Editing a minibinder against the thioesterase THEM4

The target is the acyl-coenzyme A thioesterase THEM4 from a gammaproteobacterium: MLTSLDQPSTMDDEMNKLRSDANNCFVCGPENPIGLKLIFSIGDDDICRSTFTPAENHCGYDGVTHGGIIFSALDDVMANWLFLKGFKAFTAKCEVRYRDALPIGTPVGLEGHCLKQRARLTLMRGLLIRNDSDKVVAEAEASFMLSGEPI

The starting binder has 70 residues: SVREEFEDYLVFNPPEIARRNRRFLEENPNPTPQQAVAFLRRLIAQTEDSFDRMVLQMMLELFEELVRRQ

The site is mostly β-strand. Target L121, L123 and M145 offer a hydrophobic surface, flanked by positively charged K93, K116 and R118. From the binder's first helix, Y9, V11 and F12 lie against the target, while E5 and D8 form salt bridges with target R118 and K116, respectively. Its fourth helix supplies F51, M54, V55 and M58, plus a salt bridge from D52 to target K93.

All structures and binding effects here are computed, not measured. Each step edits the binder and compares the result with the incumbent, the best design so far.

Step 1 makes P14→L and V55→F, and predicted binding is reduced. Loop residue P14 grazes target K93, and V55 rests on target L121. The variant cannot be placed reliably, so its contacts are unknown. Phenylalanine may be too bulky here, or the loop may miss proline's rigidity.

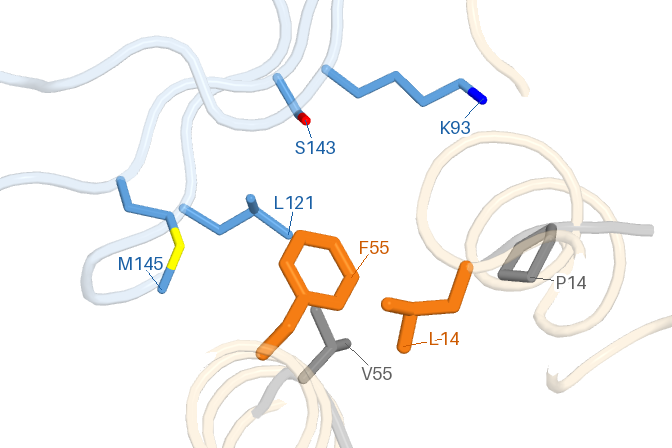
V55→F and P14→L near target K93, L121, S143 and M145, with old side chains gray, new ones orange and target residues blue. Each close-up shows one of several predicted models, with close polar atoms joined by dashes; the description keeps to bonds found in a majority of the models.

Step 2 tries D8→L and V55→S, giving a poorer predicted binder with no dependable pose. Leucine cannot keep D8's salt bridge to target K116, and serine offers target L121 little hydrophobic surface. Either loss could matter.

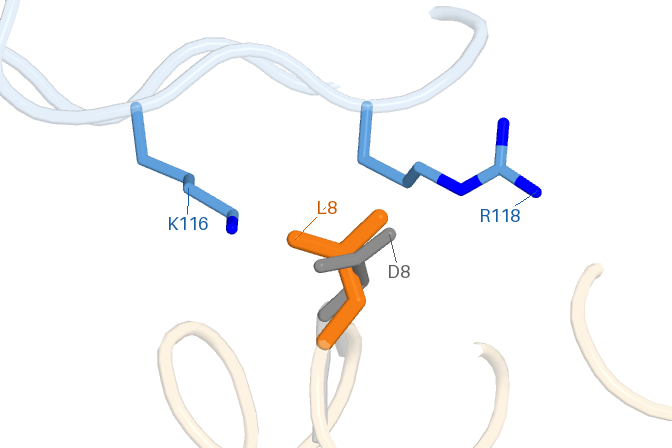
D8→L beside target K116 and R118, overlaid on the incumbent's pose.

Step 3, E5→D with D8→N, comes out behind in the prediction. Its position on the target is uncertain, but the edits shorten the acid paired with target R118 and neutralize the one paired with K116, plausibly weakening the attraction to that basic edge.

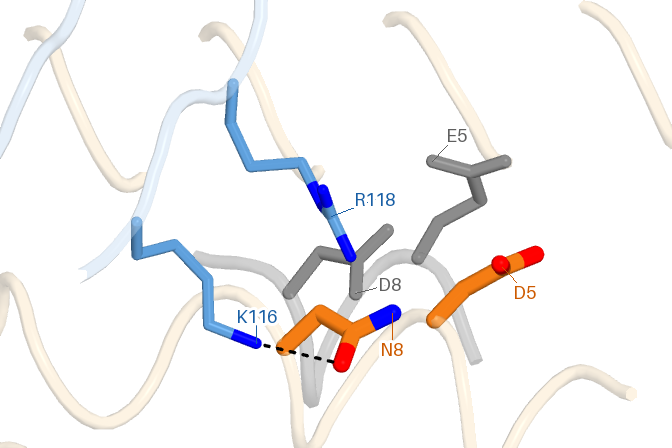
D8→N and E5→D beside target K116 and R118.

In step 4, F12→V and L62→S are predicted to impair binding, and no convincing complex emerges. F12 spans target K116, L121, T122 and L123, whereas L62 only brushes R118. A small valine probably cannot cover what the ring covers, though the edits are not separated.

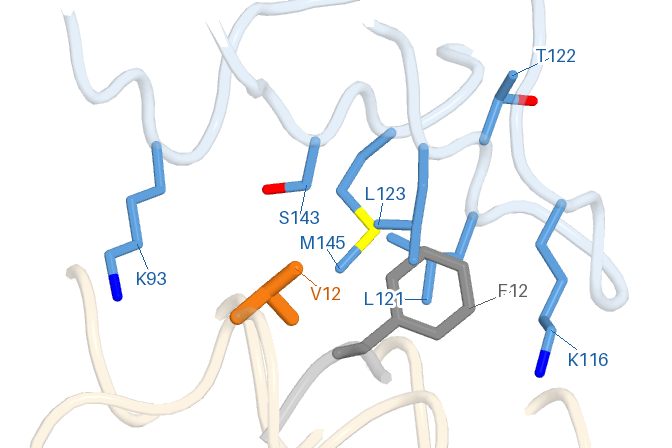
F12→V near target K116, L121, T122 and L123.

Step 5 pairs E5→D with F12→R and is inferior by the score. Besides shortening the acid at target R118, it brings a positive charge to a leucine-rich patch beside target K116. That seems a poor match, although the pose is too uncertain to confirm it.

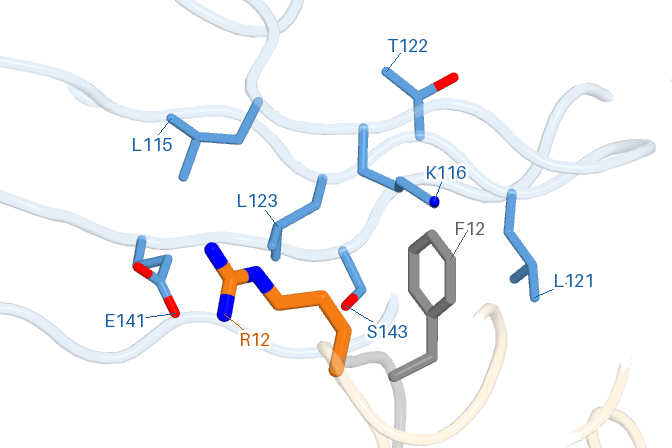
F12→R near target K116, L121 and L123, overlaid on the incumbent's pose.

With F12→I and M54→V in step 6, predicted binding is reduced and the docking remains unclear. Both replacements are hydrophobic, but smaller and branched near the backbone. They may fall short of the target surface around L121 and L123, covered by F12, and M145, touched by M54.

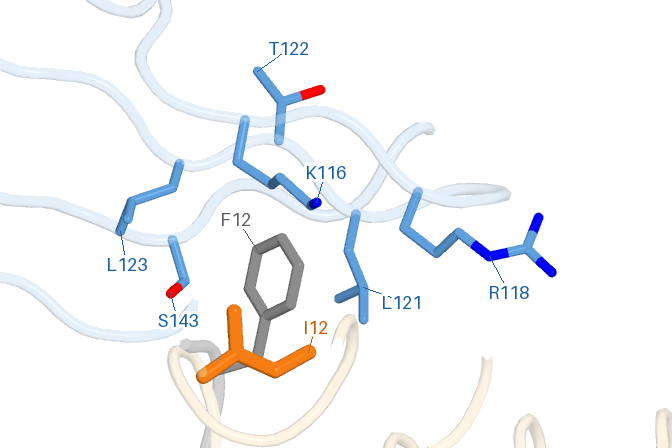
F12→I near target K116, L121 and L123, overlaid on the incumbent's pose.

Step 7 introduces E5→I and F51→M, and is a poorer predicted binder, again without a trustworthy placement. Isoleucine cannot form a salt bridge with target R118. Flexible methionine may also be a weak substitute for the flat ring lying across target A92, K93, L121, S143 and M145.

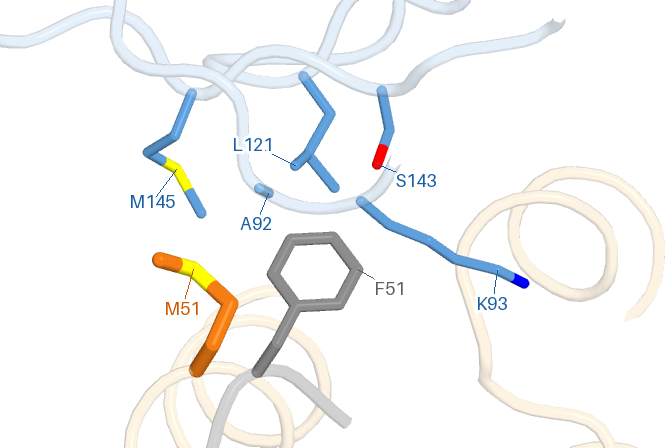
F51→M among target A92, K93, L121, S143 and M145.

Step 8 combines E5→D with V11→W, and predicted binding is improved. D5 keeps the salt bridge to target R118. V11 touches target K116 and L123, while W11 lies against L115 and K116, where its broad ring may bury more nonpolar surface. Tryptophan is the likelier contributor, though it is not tested alone. Both edits enter the incumbent.

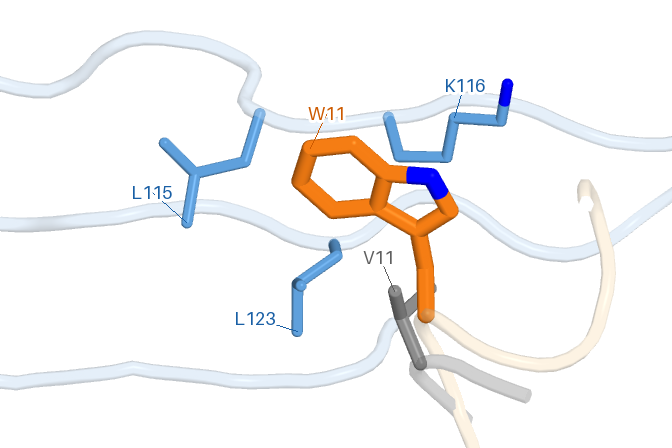
V11→W beside target L115, K116 and L123.

Step 9, D5→E with F51→R, comes out far behind in the prediction and has no credible pose. E5 merely restores an acid that previously paired with target R118. Suspicion therefore falls on R51, which replaces a well-packed ring with a positive charge next to target K93.

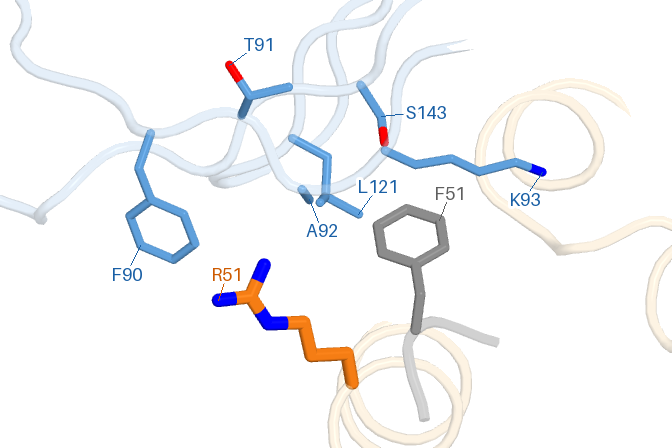
F51→R near target A92, K93, L121 and S143.

Step 10 makes D5→N, I17→T and F51→Y, and is superior by the score. Y51 stays against target A92, K93 and S143, gives up L121, and hydrogen-bonds to S143, suggesting that a ring with a polar tip suits this spot. N5 trades the salt bridge to target R118 for a hydrogen bond, and binder F12 gains contact with target Q117. Position 17, in the second helix, makes no lasting contact either way. The three edits share the credit and are carried forward.

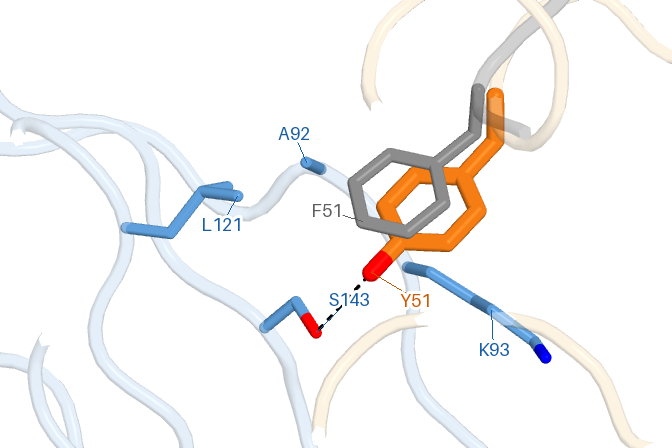
F51→Y among target A92, K93, L121 and S143.

In step 11, N13→L in the loop and R22→E in the second helix yield a better predicted binder. Neither position holds a steady contact with the target before or after, so the contacts do not explain the gain. Both edits are kept.

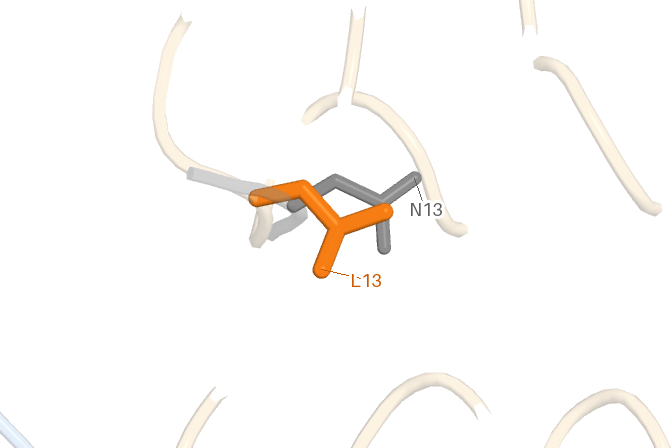
N13→L, with no target residue close enough to draw.

Step 12 tries F12→H and Y51→F, and predicted binding is sharply reduced, leaving the pose unresolved. Histidine is smaller and more polar than the ring covering target K116, Q117, R118, L121, T122 and L123, and F51 cannot hydrogen-bond to target S143. Since earlier designs dock with F51, histidine is the stronger suspect.

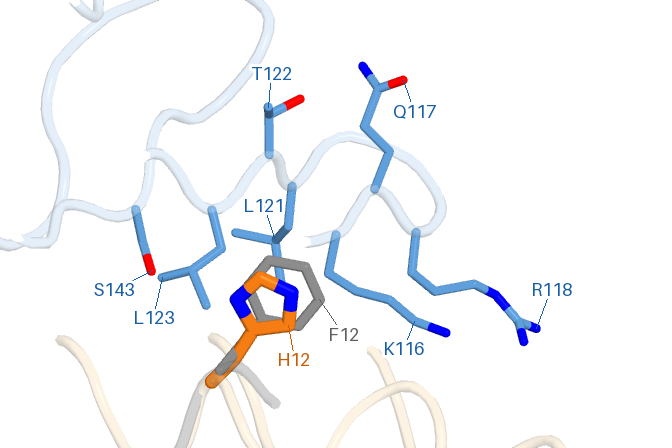
F12→H near target K116, R118, L121 and L123, overlaid on the incumbent's pose.

Step 13 brings L10→M, P14→N and L62→E, which together are predicted to improve binding. Two glancing contacts become polar ones: N14 hydrogen-bonds to target K93, and E62 forms a salt bridge with target R118. Position 10, in the first helix, still has no steady partner. Binder W11 picks up target L123, while N5 loses its hydrogen bond to R118. Giving the basic side chains suitable partners probably helps, and this variant becomes the incumbent.

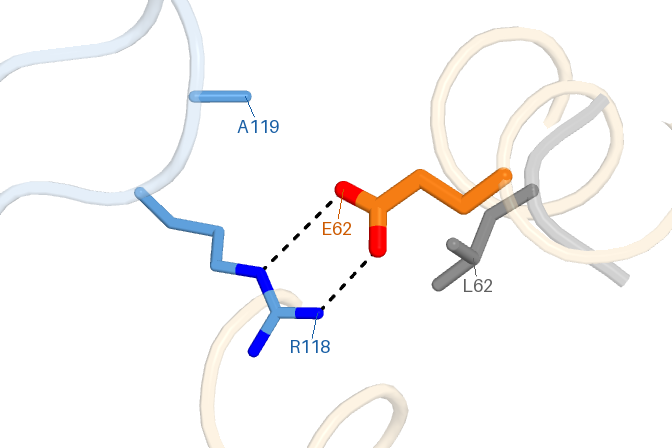
L62→E beside target R118 and A119.

Step 14, with D8→E, W11→F and N14→Y, is markedly inferior by the score. In the incumbent, D8 bridges both target K116 and R118, but the longer E8 holds only R118. F11 keeps K116 and loses target L123, and Y14 leans on target K93 without the hydrogen bond. Even edits that preserve charge or aromatic character can apparently spoil the fit.

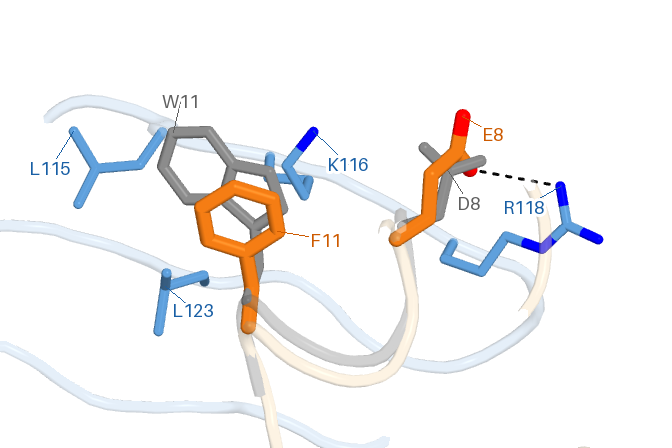
D8→E and W11→F near target L115, K116, R118 and L123.

Step 15 makes E4→S, Y9→L and V55→I, and comes out behind in the prediction. Y9 lies against target R118 and L121, whereas L9 scarcely reaches R118. I55 keeps valine's contact with L121, and S4 loses only a marginal touch on R118. Binder N5 regains its hydrogen bond to R118, but D8 loses its salt bridge there and W11 leaves target L123. The missing tyrosine ring is a plausible cause.

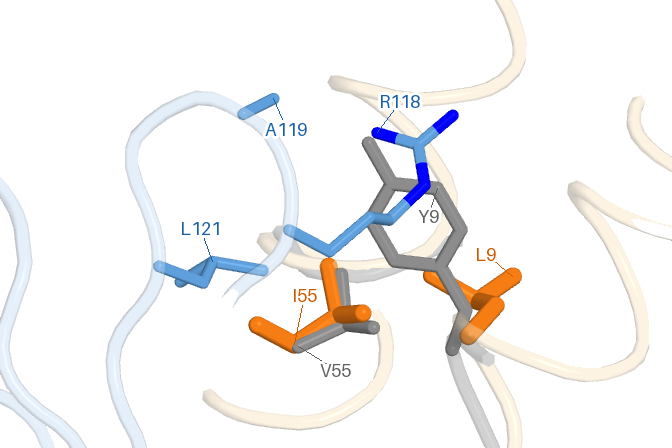
Y9→L and V55→I near target R118, A119 and L121.

In step 16, Y9→H and E62→R give a much poorer predicted binder. H9 touches target R118 but, like L9, misses L121. R62 forfeits the salt bridge to R118 and may be repelled by it. Binder W11 again loses target L123.

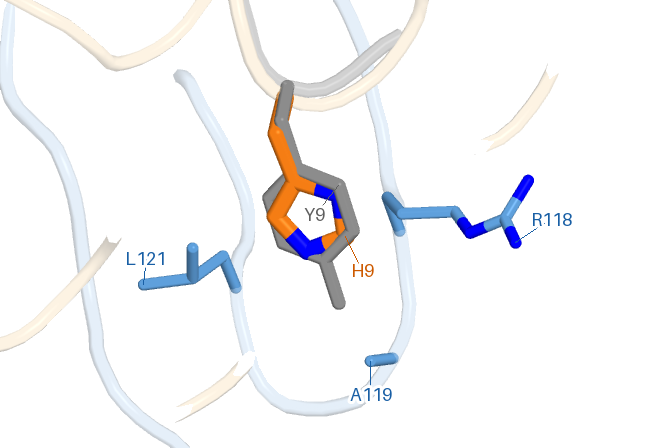
Y9→H beside target R118, A119 and L121.

Step 17 tries N5→Y and D8→Q, and is predicted to impair binding greatly. Y5 lies against target R118, which N5 only skims. Q8 still touches target K116 and R118, but a hydrogen bond to R118 replaces the salt bridges to both, and binder W11 slips off target L123. The lost charge probably outweighs the added packing.

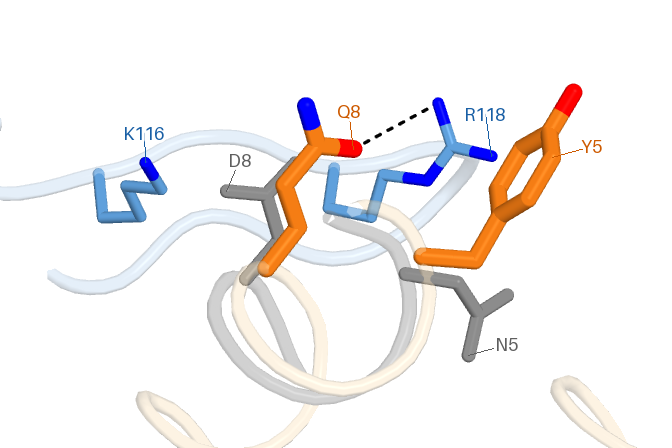
D8→Q and N5→Y beside target K116 and R118.

The best design is the one from step 13, a far better predicted binder than the start, with a confidently modelled interface. Relative to the start it carries E5→N, L10→M, V11→W, N13→L, P14→N, I17→T, R22→E, F51→Y and L62→E.

Its sequence is: SVRENFEDYMWFLNPETARRNERFLEENPNPTPQQAVAFLRRLIAQTEDSYDRMVLQMMLEEFEELVRRQ

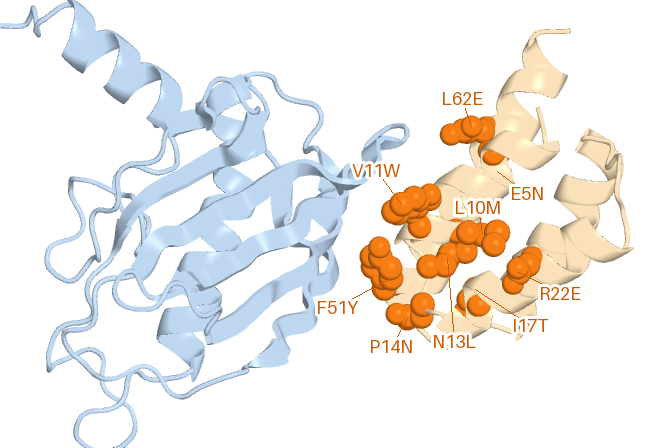
The final complex, with the target pale blue, the binder pale orange and side chains that differ from the start as orange spheres.

The predictions favor aromatic rings over this target's strands. Binder F12 covers the center around target L121 and L123, Y9 lies on R118 and L121, W11 on K116 and L123, and Y51 on A92 and K93 while hydrogen-bonding to S143. Binder M54, V55 and M58 complete the hydrophobic cover of target L121 and M145. At the basic edges, the predictions favor a short acid at binder position 8 for target K116 and R118, glutamate at 62 for R118, and a hydrogen-bonding asparagine at 14 for K93. Position 5 need not be acidic.

Because the edits come in groups, the cautions are inferences. The predictions disfavor replacing F12 or Y9 with smaller or more polar side chains, lengthening or neutralizing D8, swapping out V55, and putting arginine at binder positions 12, 51 or 62, close to the target's own positive charges.